Target, a YdhG-like domain-containing protein: MKNYAAKTIDEYIAHASKGAQPKLKELRKLIQLTIPEAEESIKWGIPFYMYHGMLGGFSVFKSHISFGLGGPRLSAKLRADLLKKGYETGAKIIQIKFNQKIPTAVIKGILKNQARINKAQKGINK

Starting design, a helical minibinder of 66 residues: SKEENRRVLALSDEAFDLMDEIEAKTGNADPYYEEFIRILEEGGYDDMAEFIRQLREEVERLRRAA

Backbone model:
Amino acid sequence: MKNYAAKTIDEYIAHASKGAQPKLKELRKLIQLTIPEAEESIKWGIPFYMYHGMLGGFSVFKSHISFGLGGPRLSAKLRADLLKKGYETGAKIIQIKFNQKIPTAVIKGILKNQARINKAQKGINK
Amino acid sequence: SKEENRRVLALSDEAFDLMDEIEAKTGNADPYYEEFIRILEEGGYDDMAEFIRQLREEVERLRRAA
């Protein structure tokens, strides 16, 4: 696996499987459009986003991608709602299969809420 | 498998808590987060369980050293 050695998100995506690449590009674009001022980087070997602190990141696995939260855990209600729609979750992880739609409204809401929290706390995370 | 993935995800909740404590006490949990991600990519339940055991030991060590 060469993804942990990637220096840029372009390189990270290019080394992912062909089946994963479209979904990774779609998720990257969603994040960039949602928080245009966010800084992209590689942290812990994965694409990661900063905006007055940690927003979140994403990673690719054998059969899915994961969106990782930069702040509070997913609520029990949101996890139940996601499960009903076919998304497996951990406390700070949403798994998205390569042939599954990105849960766009949920991810946009998470990103916007985290950006608001980060700005209110100014200079706490960097 | 789907069942194994759910078990690994459930364990990941505890891993986050332990790594957060290591970060709070040392200022550097990066190696643990890197390993965590590697296990999610390549490992299964047993690998995650062993990782959590190691995290618990490290947190215990840090608590005693404080």

The site on the target combined strands and loops. It offered nonpolar side chains such as Trp44, Ile46, Phe61 and Ile93, basic ones such as Lys43, Arg73, Arg79 and Lys92, and the acidic Glu88. The binder's first helix lay along the stretch from Glu88 to Gln95, while its second helix faced Trp44, Ile46 and Phe61. All structures and effects described here came from calculation, and none was confirmed by experiment. Each variant was built on, and compared with, the best design up to that point, called the baseline.

The first variant carried Leu9Phe, and its predicted affinity was far lower. In the starting design, Leu9 of the first helix rested against the target's Glu88, Thr89, Gly90, Ile93 and Gln95. With phenylalanine there, the complex could not be modelled reliably. Both side chains are hydrophobic, so shape was the likely problem: a broad, rigid ring may not fit a closely bounded space that accommodates leucine.

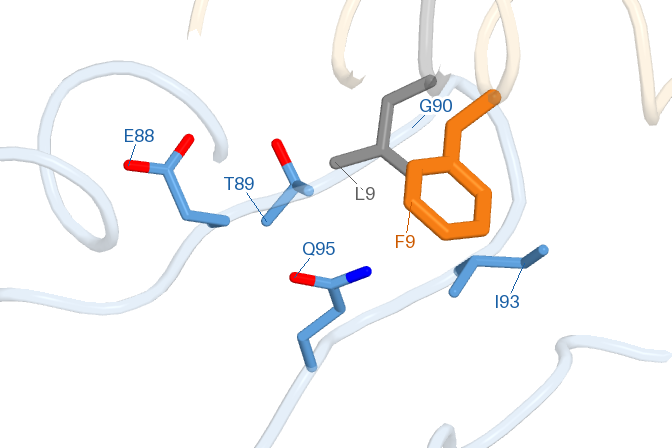
Leu9Phe beside target Glu88, Thr89, Gly90, Ile93 and Gln95, with the old side chain in gray, the new one in orange and the target's residues in blue. Dashes in these pictures mark polar contacts in a single prediction; the description keeps to bonds found in a majority of the models.

Lys2Tyr, Asp30Gln and Glu41Trp were introduced together, and the calculation strongly disfavored the combination. Binder Lys2, at the start of the first helix, had made no lasting contact with the target. On the second helix, Asp30 had lain against the target's Trp44 and hydrogen-bonded to it, and Glu41 had leaned on Phe61. The variant had no dependable placement on the target. Removing the charge at position 30 or adding a bulky indole at position 41 could each have done harm, but the effects could not be separated.

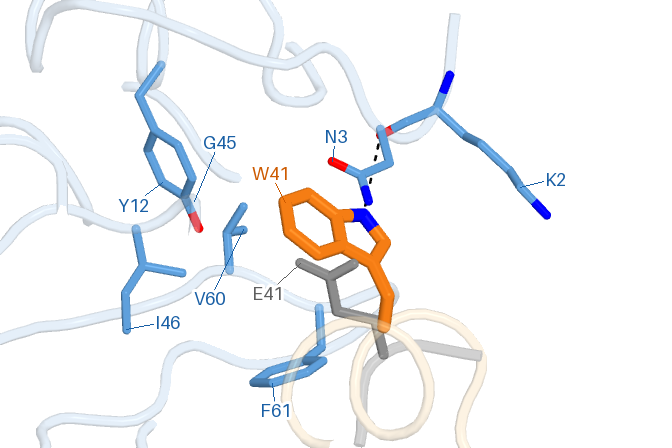
Glu41Trp, with target residues including Tyr12, Ile46, Val60 and Phe61.

With Arg6Phe, predicted binding was much weaker. Arg6, on the first helix, had both rested against the target's Glu88 and formed a salt bridge with it. Arginine can do both because it carries a positive group at the end of a long, flexible chain. Phenylalanine offers a carboxylate no such partner, which may be why the model no longer settled on a credible binding position. The starting design remained the baseline.

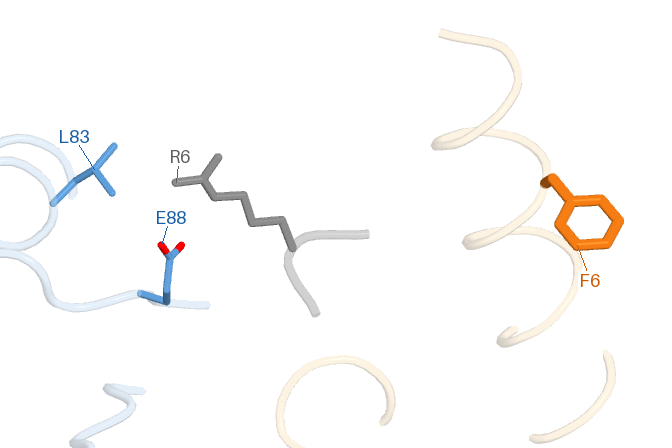
Arg6Phe near target Leu83 and Glu88, with the variant superimposed on the earlier design's pose.

The change Asp20Glu gave a higher predicted affinity. Asp20, farther along the first helix, had only grazed the target's Lys92, whereas Glu20 formed a salt bridge with it. Glutamate has the same charge as aspartate and is longer by a methylene group, which probably supplied the missing reach. Elsewhere, binder Glu42 paired with target Lys2, and binder Lys2 came near the like charge of target Lys97, so the new bridge was not the only difference. This variant became the baseline.

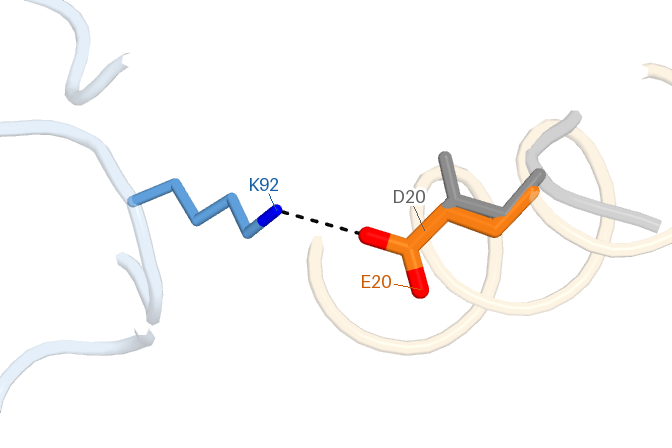
Asp20Glu and the target's Lys92.

When Ile37Met was added, the modelled interface improved. In the baseline, Ile37 of the second helix touched only the target's Ile46. Met37 reached Trp44 and Leu69 as well, and the binder's Phe16 also came into contact with Leu69. The long, unbranched methionine appeared to adapt well to this nonpolar patch, with both helices now meeting over Leu69. The Glu42 salt bridge and the like-charge approach to Lys97 both disappeared. Met37 was carried forward together with Glu20.

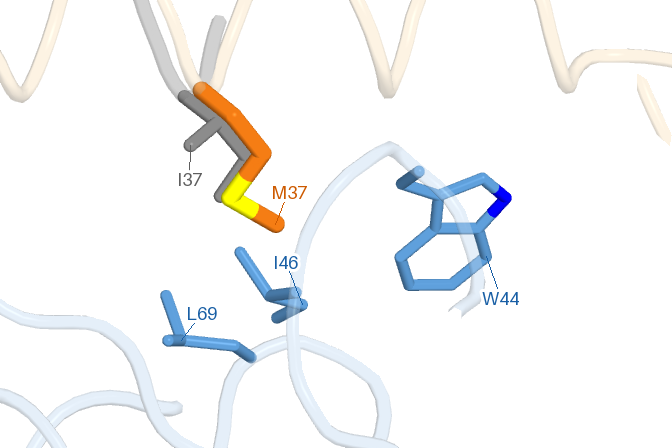
Ile37Met among target Trp44, Ile46 and Leu69.

Asp30Glu was disfavored by the calculation. In the current baseline, Asp30 formed a salt bridge with the target's Lys43 in addition to its hydrogen bond and packing with Trp44. Glu30 kept all of these, so the contacts did not explain the result. One possibility is that aspartate already spanned the distance, and a longer chain merely added flexibility that had to be restrained on binding.

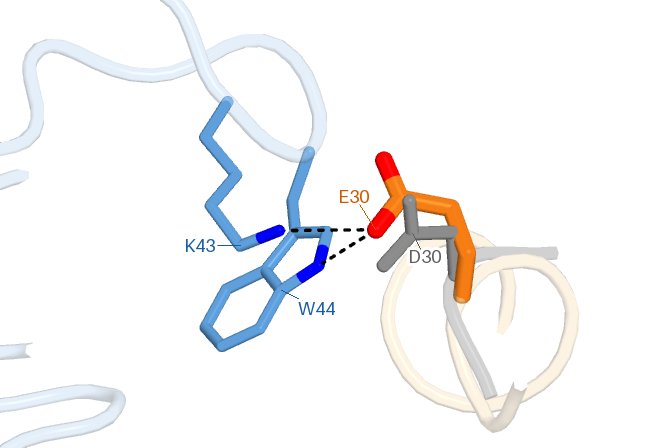
Asp30Glu beside target Lys43 and Trp44.

At the same position, Asp30Met made predicted binding far weaker. The salt bridge to Lys43 and the hydrogen bond to Trp44 were both lost, and Met30 only brushed the target's Trp44 and Gly45. A hydrophobic side chain might seem a natural neighbor for tryptophan, but methionine has no charge and accepts hydrogen bonds poorly. Taken with the glutamate result, this suggested that the position needed a carboxylate, preferably on a short side chain.

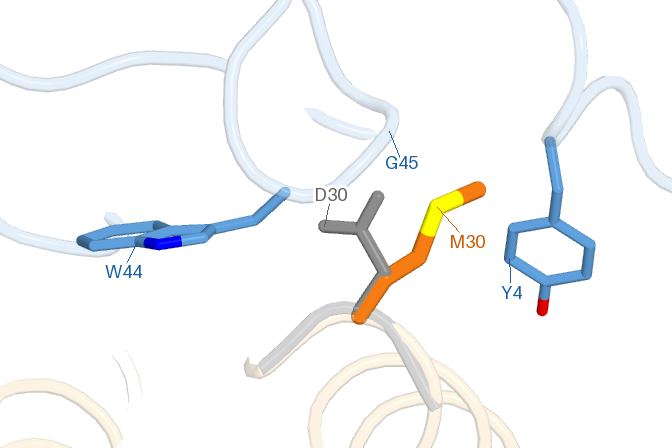
Asp30Met near target Tyr4, Trp44 and Gly45, with the old binder superimposed on the new pose.

The charge reversal Arg6Glu lowered the predicted affinity. Where arginine had formed a salt bridge with the target's Glu88, glutamate placed a second negative charge close to it. The binder's neighboring Asn5 gained a hydrogen bond to Glu88, but this apparently did not make up for exchanging an attraction for a repulsion.

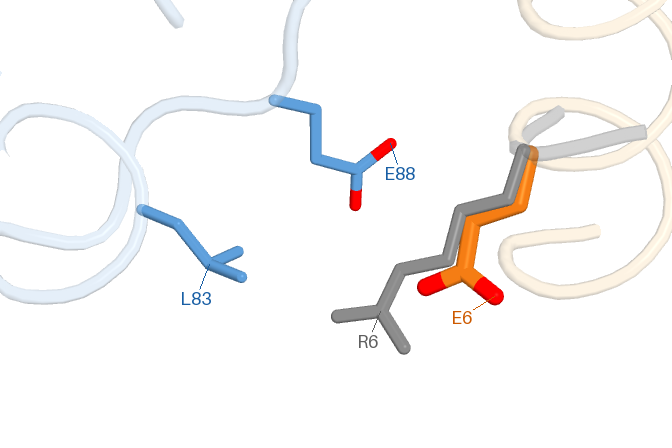
Arg6Glu with target Leu83 and Glu88.

With Met37Tyr, the modelled interface deteriorated. Tyr37 still lay against the target's Trp44 and Ile46 but did not reach Leu69. The binder's Phe16 lost Leu69 too, and its Glu41 parted from Phe61. These losses beyond the changed position suggested that the rigid ring disturbed the seating of both helices. A larger side chain did not bring closer packing.

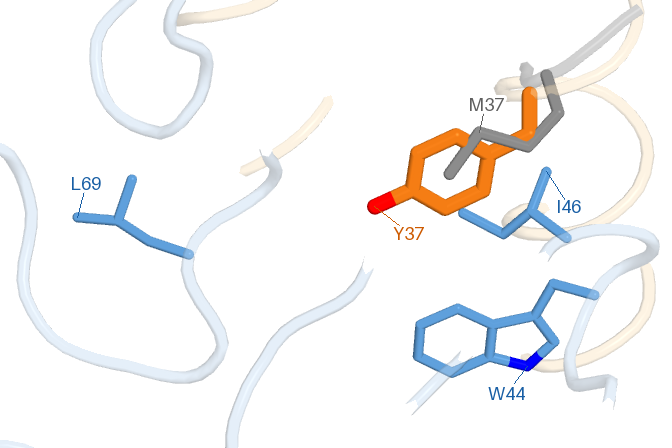
Met37Tyr among target Trp44, Ile46 and Leu69.

Arg6Gly was heavily disfavored by the calculation. Lacking a side chain, Gly6 made hardly any contact with the target's Glu88, and both Phe16 and Met37 of the binder came away from Leu69. Hydrogen bonds gained from binder Asn5 to Glu88, and from binder Asp13 to Arg73 by way of the backbone, did not compensate. Glycine also tends to destabilize helices. Since it cost more than the charge reversal, as phenylalanine had, position 6 seemed to benefit from a flexible, polar, helix-forming side chain as well as from positive charge.

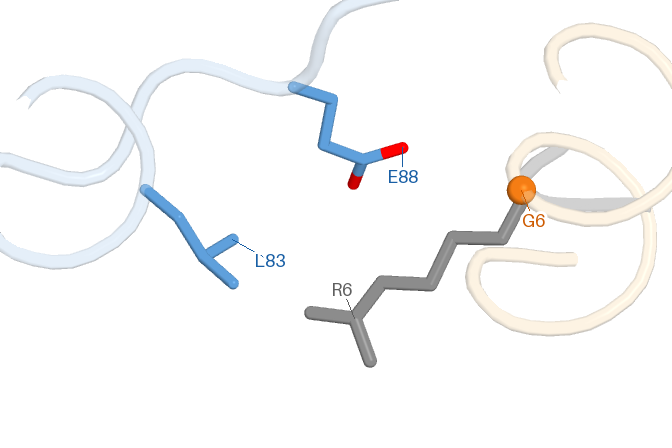
Arg6Gly with target Leu83 and Glu88.

Predicted affinity fell sharply with Met37Val. Valine retained contact with the target's Ile46 but not with Trp44 or Leu69, and binder Phe16 again lost Leu69. Binder Arg38 now touched target Tyr4, and binder Glu42 paired with target Lys2, without offsetting the loss. Valine was probably too short to fill the patch. Together with the tyrosine result, this pointed to an aliphatic side chain of intermediate size.

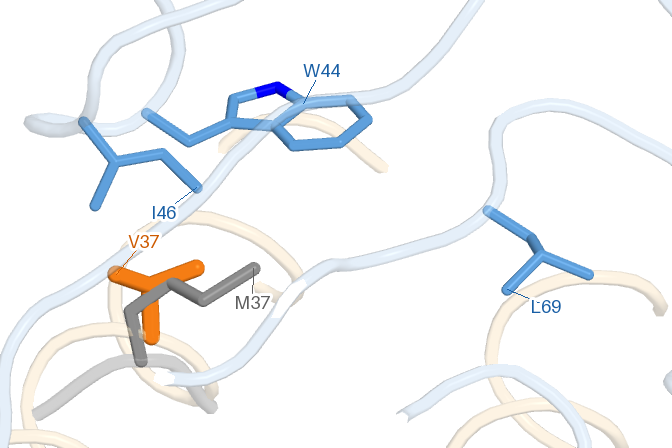
Met37Val among target Trp44, Ile46 and Leu69.

The variant carrying Tyr33Glu had weaker predicted binding. Tyr33, on the second helix, had rested against the target's Trp44. Glu33 still touched that residue, but the contact between binder Phe16 and target Leu69 was lost. An aromatic ring presents a broader nonpolar face than glutamate does, and it may have both covered the indole better and supported the packing nearby.

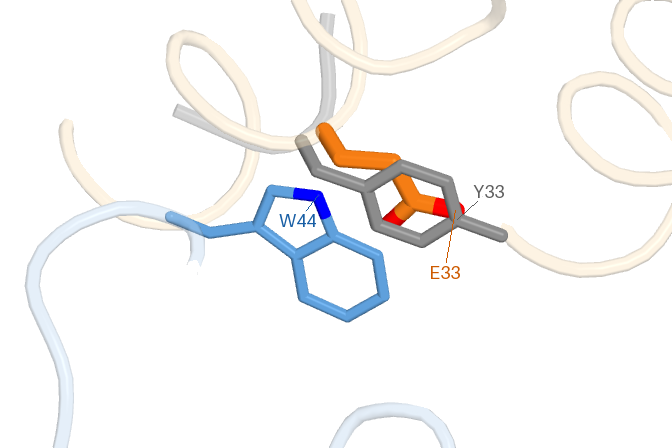
Tyr33Glu and the target's Trp44.

Phe16Leu also lowered the predicted affinity. From the first helix, Phe16 had spanned the target's Leu69, Lys92 and Ile93. Leu16 kept Leu69 and Lys92 but fell short of Ile93, so the full width of the ring was probably useful. The preference was the reverse of that at position 9: the choice between these two hydrophobic residues appeared to depend on the space each had to fill.

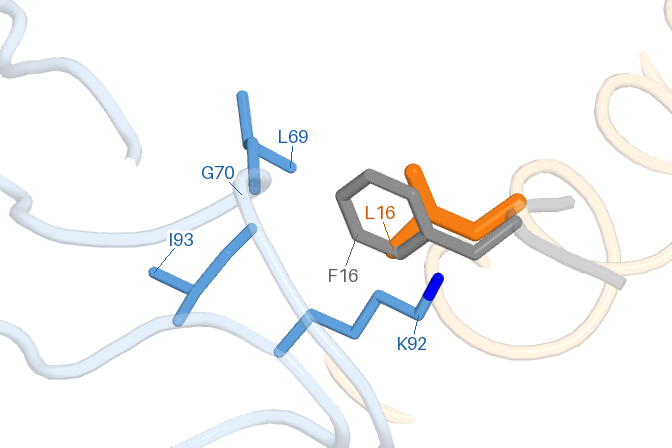
Phe16Leu among target Leu69, Gly70, Lys92 and Ile93.

Met37Ile, Glu41Lys and Ala49Arg were made together, and the calculation favored the combination. The restored Ile37 lay against the target's Trp44 and Ile46. Unlike methionine it did not reach Leu69, although binder Phe16 kept its own contact there. Lys41 leaned on the target's Phe61 as glutamate had, presumably through the hydrocarbon part of its side chain. Position 49, on the third helix, had no persistent contact with the target as either alanine or arginine.

These contacts did not account for the gain, and no single change could be credited with it. Isoleucine alone had earlier fared less well than methionine, so its success here may have depended on its companions, which made the binder more positive and could have altered interactions among its own helices. All three changes passed into the new baseline.

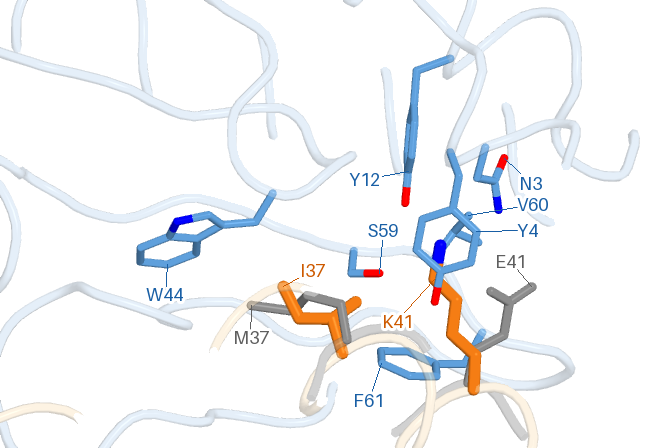
Met37Ile and Glu41Lys, with target residues including Tyr12, Trp44, Val60 and Phe61.

Glu34Arg left the predicted affinity essentially unchanged. Glu34, on the second helix, had lain against the target's Trp44, and Arg34 did the same. Tolerance of a full charge reversal suggested that the contact relied on the methylene groups common to both side chains. The baseline kept Glu34.

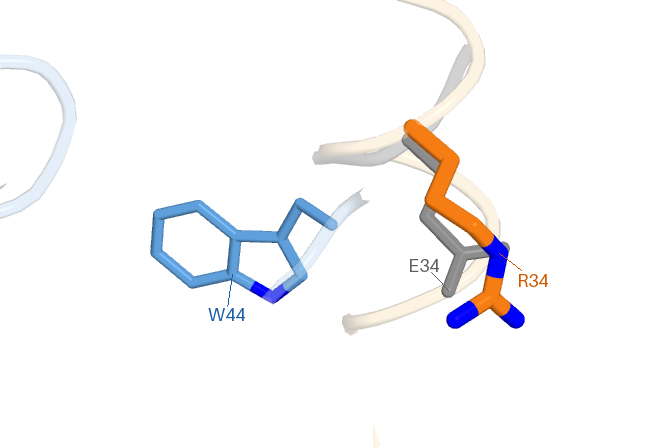
Glu34Arg and the target's Trp44.

With Asp13Ile, the modelled interface deteriorated severely. Asp13, in the middle of the first helix, had formed a salt bridge with the target's Arg79, accepted a hydrogen bond from the backbone of Ala91 and rested against that same residue. Isoleucine can make neither polar interaction, and the variant could not be placed on the target with any certainty. A nonpolar group here probably deprived both the arginine and the backbone amide of their partner.

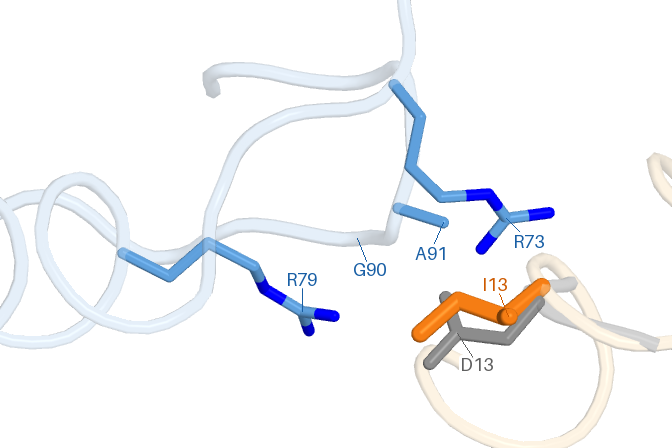
Asp13Ile near target Arg73, Arg79, Gly90 and Ala91, with the variant superimposed on the earlier design's pose.

The best design overall was therefore the baseline produced by the combined changes at positions 37, 41 and 49. With position 37 back at isoleucine, it differed from the start by Asp20Glu, Glu41Lys and Ala49Arg. Its interface was modelled with confidence, and its predicted binding was much stronger than that of the starting design.

Final design: SKEENRRVLALSDEAFDLMEEIEAKTGNADPYYEEFIRILKEGGYDDMREFIRQLREEVERLRRAA

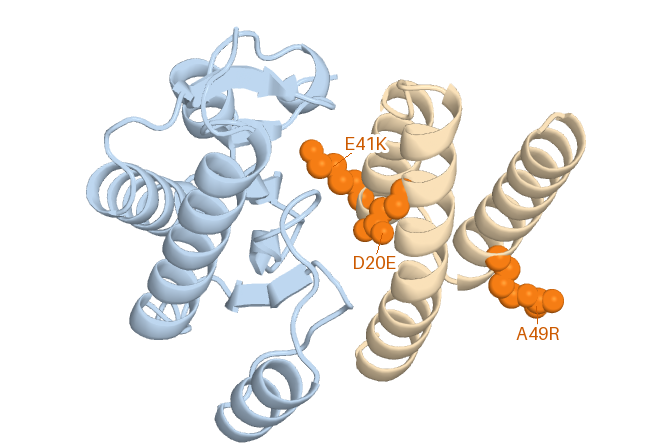
The final complex, with the target in pale blue, the binder in pale orange and the side chains that differ from the start as orange spheres.

For this target, the predictions favored closely fitted nonpolar packing flanked by matched charges. On the binder's first helix, they favored Arg6 opposite the target's Glu88, Leu9 against the Thr89 and Gly90 loop, Asp13 between Arg79 and the Ala91 backbone, Phe16 across Leu69 and Ile93, and a glutamate at position 20 long enough to reach Lys92. Binder Asn5 bonded to Gln95, Asp17 paired with Arg73 and Leu40 touched Phe61, but these positions were never varied.

On the second helix, the predictions favored the short carboxylate of Asp30 beside the target's Lys43 and Trp44, an aromatic ring at position 33, and methionine or, in the final setting, isoleucine at position 37. Position 34 accepted either charge, while Lys41 and the third helix's Arg49 were supported only as part of a combination. The changes to avoid were a ring at position 9 or 37, a smaller side chain at 16 or 37, an acid at 33, a longer acid at 30, and loss of the complementary charge at 6, 13 or 30.